Shaping a nanobody against a Chloroflexota N-acetyltransferase

A lone tryptophan near the C-terminus marks the site considered here, a surface formed largely of strands on an N-acetyltransferase from Chloroflexota. The binder is a nanobody, numbered sequentially along its chain. All structures and outcomes are computed predictions, and none has been checked by experiment.

The target sequence is: MDSEQIEVKNNPEKNRFEVILGDQIAMVQYMIAGKNIVFTHTEVPPEFEGKGIAGKMARVALDFAKDEGYRVQALCPFIAAYVRRHPEYQTITWGY

The starting nanobody is: QVQLQESGGGLVQAGGSLRLSCAKSGRTYSSFIMGWFRQAPGKEREFVAAIYSDTGKTNYADSVKGRFTILRDKGMNTAYLQMNSLEPEDTAVYYCAALPILSSDYIVGTFWGQGTQVTVSS

Here is the predicted structure of the unmutated complex.
């Protein structure tokens, strides 16, 4: 299964982006405060590693922030590292 | 400039309880998100809990729901993390964070404390 077939869903009731495959879940947790989205935590089960799932979740989450007009606070180390490597998201992220 | 000082860490047996405190000082803002993060050896820092200063709304990591409670004092100078039913996997350095919110509804940035060690022995 490659990352292009994997659906990343926004679950606003739980404040997270998630990928569910069978009984396993990967997610990026966030908080919304005013004009900001704060990415707090990323979890990826070991079974999902090496499949590009975490990178796809980061892209979907950051594109959501861009499309909705949020300023990003990247407290999660994974999202912070992703933004550092992908300059197109730096303009919407605090600290750049 | 916001300064944060954690306290209350220590060694506790599994099943025990501990209360962490985070004292905030320096520049005053009308609204904050206050939070707790932790970092275990060899792992990345992870979110534990947060509270909105204006509404009192809370958020928790799934791993701590039902066991940990984030609290604030009325002056919002101190946030607390009440940790019950502690397990060895809760062992970490716990960091307080503050995200002040401007009247424009933008977060200024993130301020961190120095961390306090919590060790849960079996």
């Amino acid at each position: 299964m490659d990352s292009e077939q994997i659906e990343v869903k926004n679950n606003p009731e739980k404040n997270r982006f998630e990928v569910i495959l069978g009984d396993q879940i990967a997610m990026v947790q966030y908080m919304i405060a005013g004009k900001n989205i704060v990415f707090t935590h990323t979890e990826v089960p070991p079974e999902f590693e090496g499949k590009g799932i975490a990178g796809k979740m980061a892209r979907v989450a950051l594109d959501f922030a861009k499309d909705e007009g949020y300023r990003v606070q990247a407290l999660c180390p994974f999202i912070a590292a992703y933004v550092r490597r992908h300059p197109e998201y730096q303009t919407i992220t605090w600290g750049y | 400039q916001v300064q944060l000082q954690e306290s209350g860490g220590g060694l506790v047996q599994a099943g025990g309880s501990l209360r962490l405190s985070c004292a905030k000082s320096g520049r005053t803002y009308s609204s904050f998100i206050m939070g707790w993060f932790r970092q275990a050896p060899g792992k990345e820092r992870e979110f534990v809990a947060a509270i909105y200063s204006d509404t009192g709304k809370t958020n928790y990591a799934d791993s701590v729901k039902g066991r940990f409670t984030i609290l604030r004092d009325k002056g919002m100078n101190t946030a607390y993390l009440q940790m019950n039913s502690l397990e060895p996997e809760d062992t970490a350095v716990y960091y307080c964070a503050a995200l002040p919110i401007l009247s424009s509804d933008y977060i200024v940035g993130t301020f961190w404390g120095q961390g306090t060690q919590v060790t849960v022995s079996s």

The first mutant, I101W/V108I/T110Y, alters CDR3, where I101 rests on target A33, V108 grazes target W94 and T110 lies against target L75. The predicted binding call is no appreciable change, and the start remains the working design. Y110 adds a hydrogen bond to target Q73 and contact with W94, while the other two keep their partners. These extra contacts bring no evident benefit.

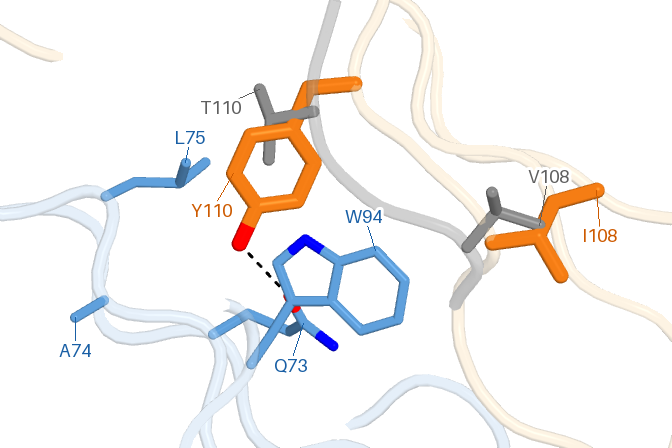
T110Y and V108I are shown near target Q73, L75 and W94, with old side chains gray, new ones orange and target residues blue. Throughout, dashed lines are the polar contacts of just the one model drawn; the description keeps to bonds found in a majority of the models.

L99Y/D105N/T110S also lies in CDR3, where L99 touches target V38 and L75, D105 brushes target K35 and T110 meets target L75. In the model, the combination strongly disfavors binding. No reliable pose emerges; tyrosine may be too large or polar for the hydrophobic site at 99, though its effect is not isolated.

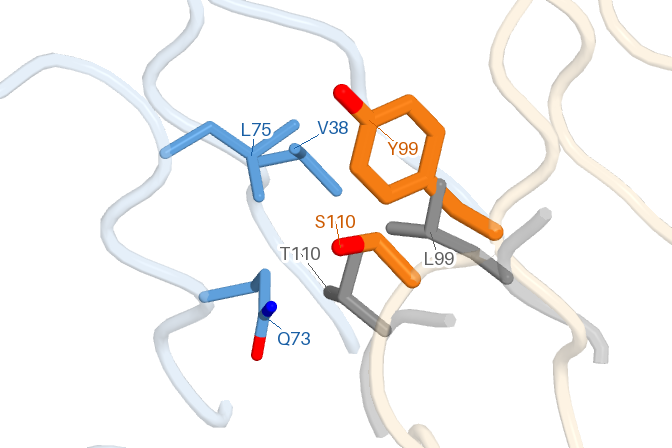
L99Y and T110S appear beside target V38, Q73 and L75.

Y52T/Y106F/V108I replaces a CDR2 tyrosine that hydrogen-bonds to the target's I32 backbone and covers its A33, along with two CDR3 residues making little or no contact. Once these swaps are introduced, the nanobody becomes a weaker predicted binder. Its placement is uncertain, but threonine may be too short to cover target A33.

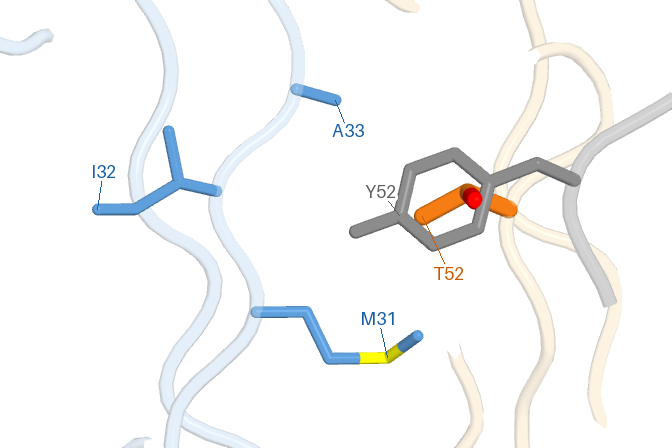
Y52T is drawn with target M31, I32 and A33.

In I33S/L99F/I107L, the old CDR1 isoleucine touches target M31 and A33, L99 touches target V38 and L75, and I107 touches target N36 and Q73. Computed affinity falls sharply. The complex cannot be modelled with confidence, although losing hydrophobic bulk at binder position 33 is one plausible cause.

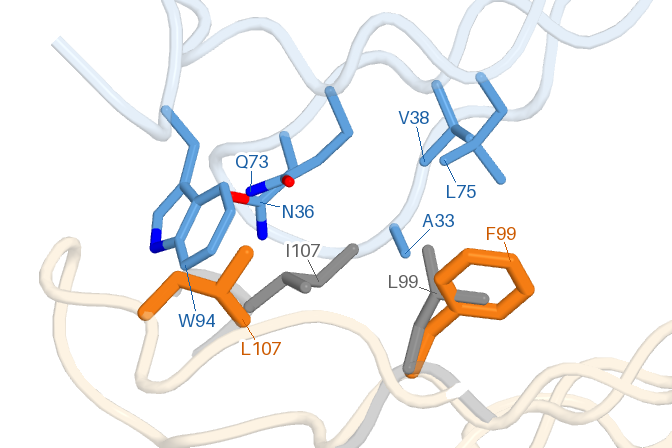
I107L and L99F are overlaid on the earlier pose near target N36, V38, Q73 and L75.

Y52W/I107V/T110P changes the residues facing target I32 and A33, N36 and Q73, and L75, respectively. The modelled binding call is a loss. Without a dependable pose the cause is open, though proline could distort CDR3 by restricting its backbone.

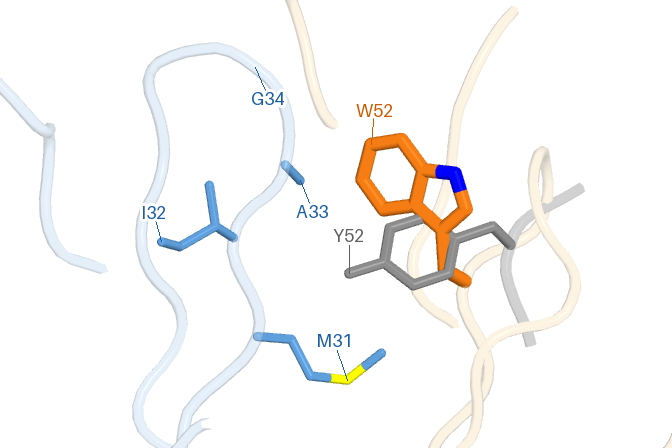
Y52W is shown against target M31 through G34.

I33F/D105G replaces the isoleucine on target M31 and A33 and the aspartate that skims target K35. The pair is predicted to favor binding strongly, and this mutant becomes the working design. F33 spans target M31 and V38, while the G105 backbone hydrogen-bonds to the target's K35 backbone and to its N36. Binder Y52 shifts its hydrogen bond to the backbone of target G34, and binder N59 reaches target Q29. The ring probably fills the hydrophobic patch better while glycine lets the loop approach, but their contributions cannot be separated.

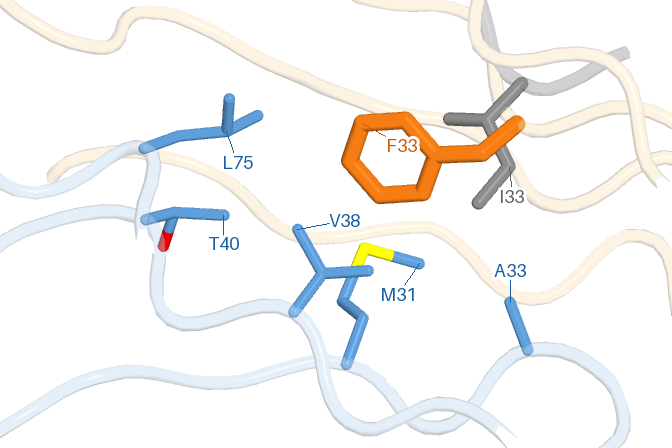
I33F appears among target M31, A33, V38 and L75.

S104R/G105I alters two CDR3 residues whose backbones hydrogen-bond to target K35. With these swaps in place, the nanobody is expected to bind far more weakly. No trustworthy pose results, and branched isoleucine may be unable to adopt the conformation that glycine allows.

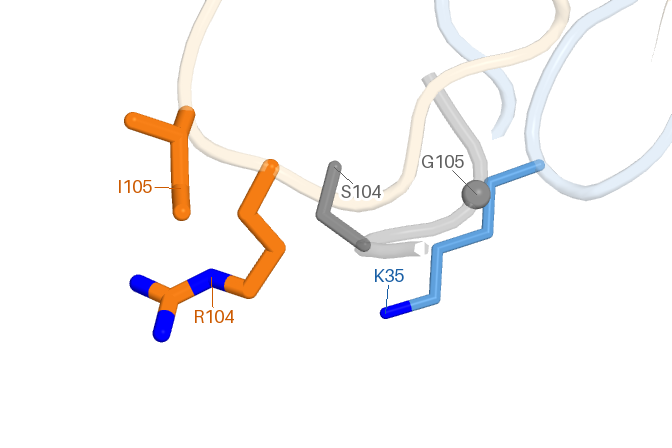
G105I and S104R are overlaid on the earlier pose beside target K35.

F33Y/Y52F adds a hydroxyl to the ring on target M31 and V38 and removes one from the tyrosine bonded to target G34. Predicted affinity drops steeply. Y33 trades target V38 for A33, and F52 has no steady contact. A polar group on the hydrophobic patch may displace both rings.

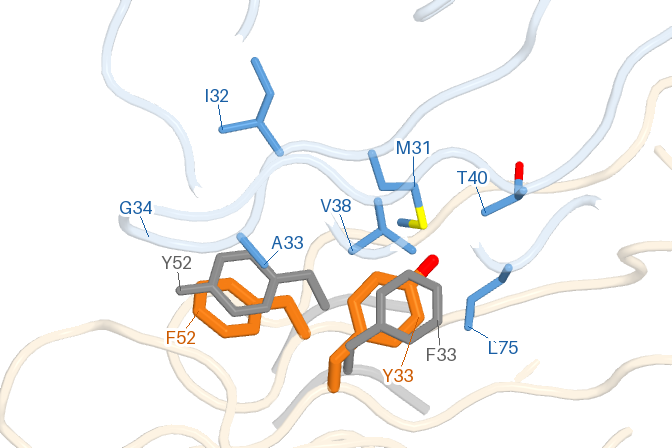
F33Y and Y52F are drawn with target M31, A33, G34 and V38.

Y29F/G105D changes a CDR1 tyrosine with no stable contact and the glycine bonded to target K35 and N36. The computed binding call is a large loss, with no well-defined pose. Since the mutant restores the original aspartate, the result suggests that glycine matters at 105.

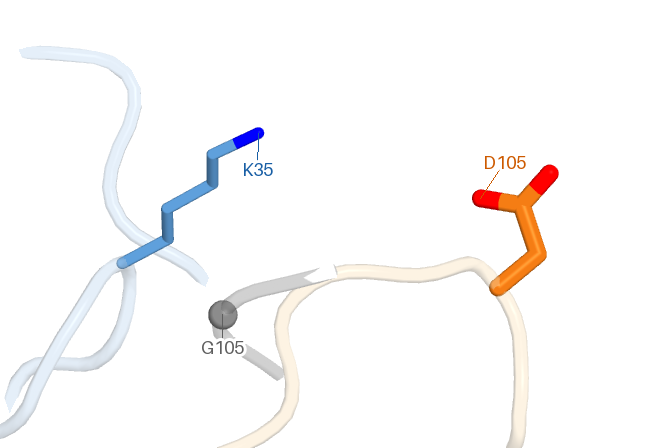
G105D is overlaid on the earlier pose next to target K35.

In T58I/Y106N, the CDR2 threonine only grazes target M31, whereas the CDR3 tyrosine lies against target K35 and R71. These swaps disfavor binding in the model. N106 hydrogen-bonds to target K35 and touches W94, but binder G105 and I107 each lose a backbone hydrogen bond. The ring may therefore help hold the loop in register.

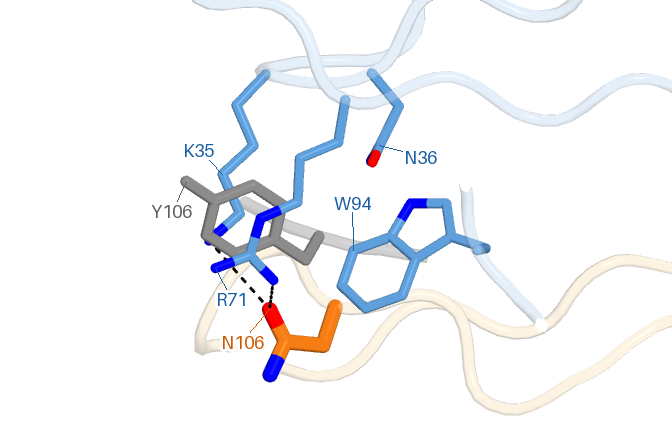
Y106N is shown with target K35, N36, R71 and W94.

F33Y/S104T modifies the ring on target M31 and V38 and the serine whose backbone bonds to target K35. Once both are introduced, the nanobody becomes a weaker predicted binder. Both positions keep their partners, so contacts do not explain the decline, although partly burying the tyrosine hydroxyl could be costly.

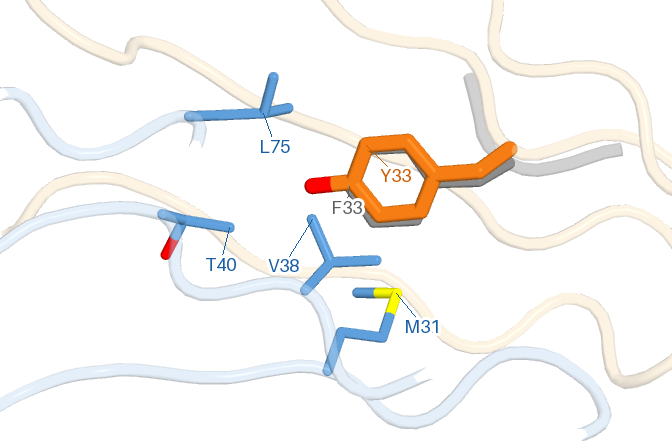
F33Y appears beside target M31, V38, T40 and L75.

Y106F/I107L makes conservative swaps in residues resting on target K35 and R71, and on target N36 and Q73. Expected affinity goes down. F106 keeps its contacts, while L107 reaches target W94 but loses the backbone hydrogen bond to N36. That bond may be worth more than the added contact.

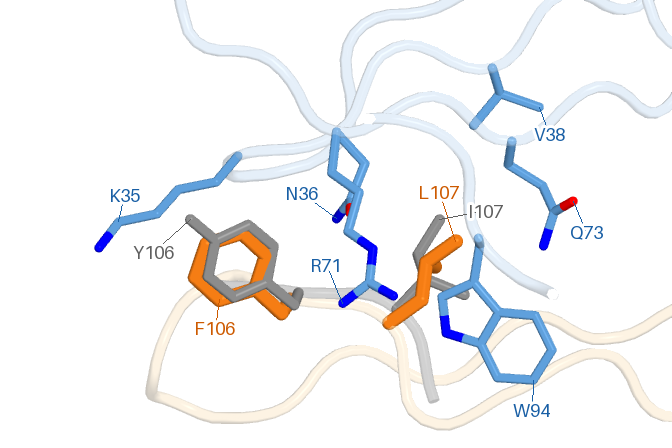
I107L and Y106F are drawn near target K35, N36, R71, Q73 and W94.

Y52F/T55S/I101L involves the tyrosine touching target A33 and bonded to G34, a CDR2 threonine without steady contact, and the isoleucine on target A33. The predicted binding call is a gain, and all three swaps enter the working design. F52 stays on target A33 without the hydrogen bond, S55 remains free, and L101 only brushes target A33, G34 and N36. The contacts do not account for the gain, but the hydroxyl at 52 appears dispensable, which casts more suspicion on Y33 in the earlier F33Y/Y52F mutant.

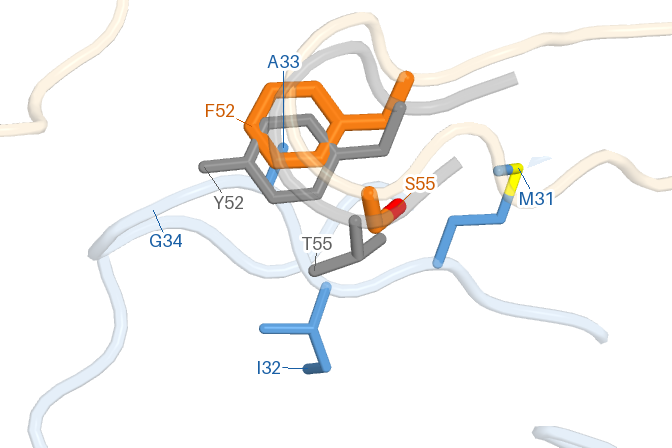
Y52F and T55S are shown with target M31 through G34.

F33R/L101M/S104A replaces the ring now covering target M31, A33 and V38, the lightly engaged leucine, and the serine bonded to target K35. The set is computed to disfavor binding heavily. No convincing pose is found, plausibly because charged arginine suits the hydrophobic patch poorly.

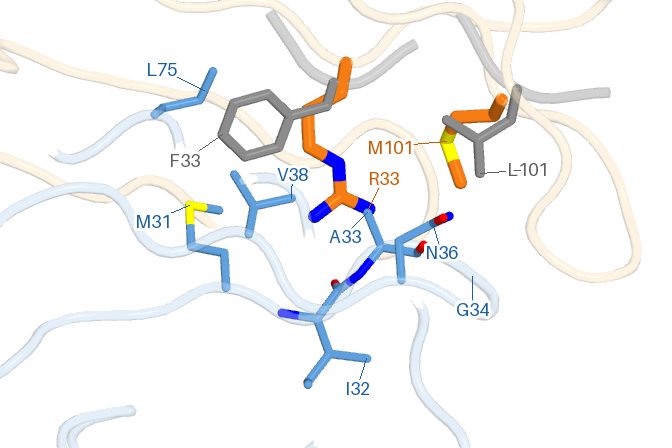
F33R and L101M are overlaid on the earlier pose near target M31, A33, N36 and V38.

F33G/N59S/G105L changes the same ring, a CDR2 asparagine on target Q29 and M31, and the glycine bonded to target K35 and N36. With them, the nanobody becomes a much weaker binder in the model. Its position is unresolved, and removing the ring and crowding the loop could each contribute.

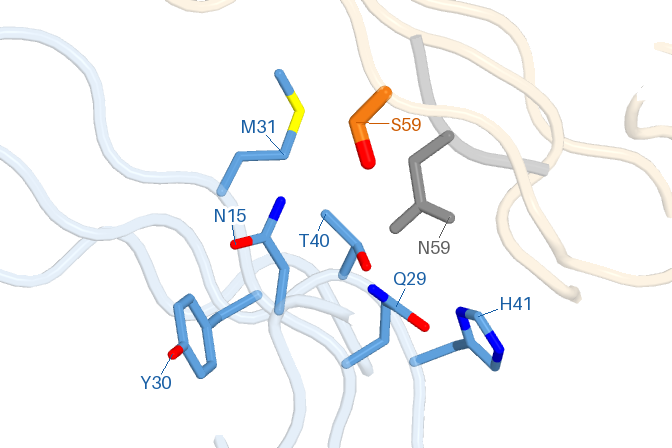
N59S appears among target N15, Q29, M31 and T40.

N59I/T110R replaces that asparagine on target Q29 and M31 and a CDR3 threonine now only skimming target Q73, L75 and W94. Predicted affinity rises, and the pair joins the working design. I59 extends to target T40, while R110 hydrogen-bonds to target Q73 and lies along L75 and W94. Binder K57 gains a hydrogen bond to target N15 as binder V108 loses one to target W94. Both new side chains seem to cover more surface, and neither can take sole credit.

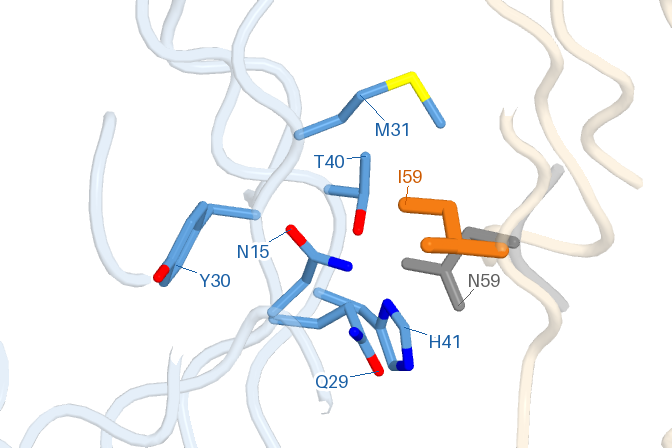
N59I is drawn with target N15, Q29, M31 and T40.

F33L/L99I alters the ring now on target M31, V38 and L75 and the leucine on target Q73 and L75. The modelled binding call is a large loss, and no reliable pose remains. Both replacements are hydrophobic, so shape probably matters as well.

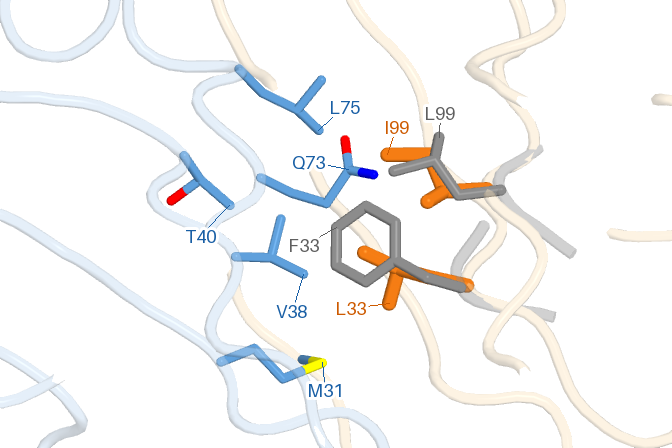
F33L and L99I are overlaid on the earlier pose beside target M31, V38, Q73 and L75.

The best design overall carries I33F/Y52F/T55S/N59I/I101L/D105G/T110R. It is predicted to bind far better than the start, through a confidently modelled interface.

Its sequence is: QVQLQESGGGLVQAGGSLRLSCAKSGRTYSSFFMGWFRQAPGKEREFVAAIFSDSGKTIYADSVKGRFTILRDKGMNTAYLQMNSLEPEDTAVYYCAALPLLSSGYIVGRFWGQGTQVTVSS

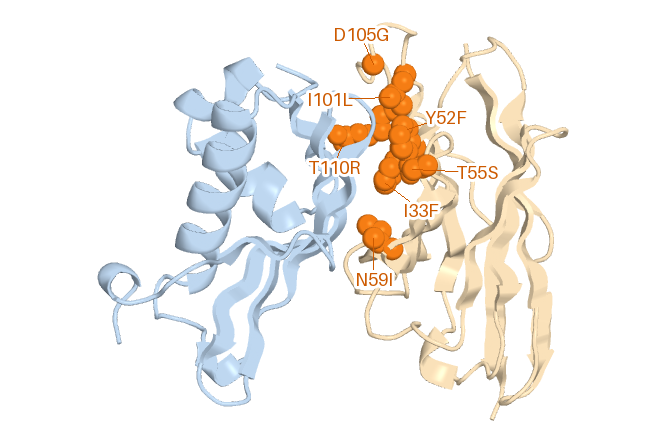
The whole complex shows the target in pale blue and the binder in pale orange, with side chains that differ from the start as orange spheres.

The predictions favor a binder that covers target M31, V38 and L75 with well-fitted nonpolar side chains: phenylalanine at 33, isoleucine at 59 and leucine at 99. Framework F37 and F47 support these on target L75 and on target T40 and H41, and a phenyl ring at 52 suffices on target A33. In CDR3 they favor glycine at 105, tyrosine at 106 and isoleucine at 107, in a stretch whose backbone bonds to target K35 and N36, with a long hydrogen-bond donor such as arginine at 110 reaching target Q73. Because swaps are always combined, the warnings are inferences: avoid smaller, polar or charged residues at 33, aromatic or beta-branched ones at 99, threonine or tryptophan at 52, and any side chain at 105.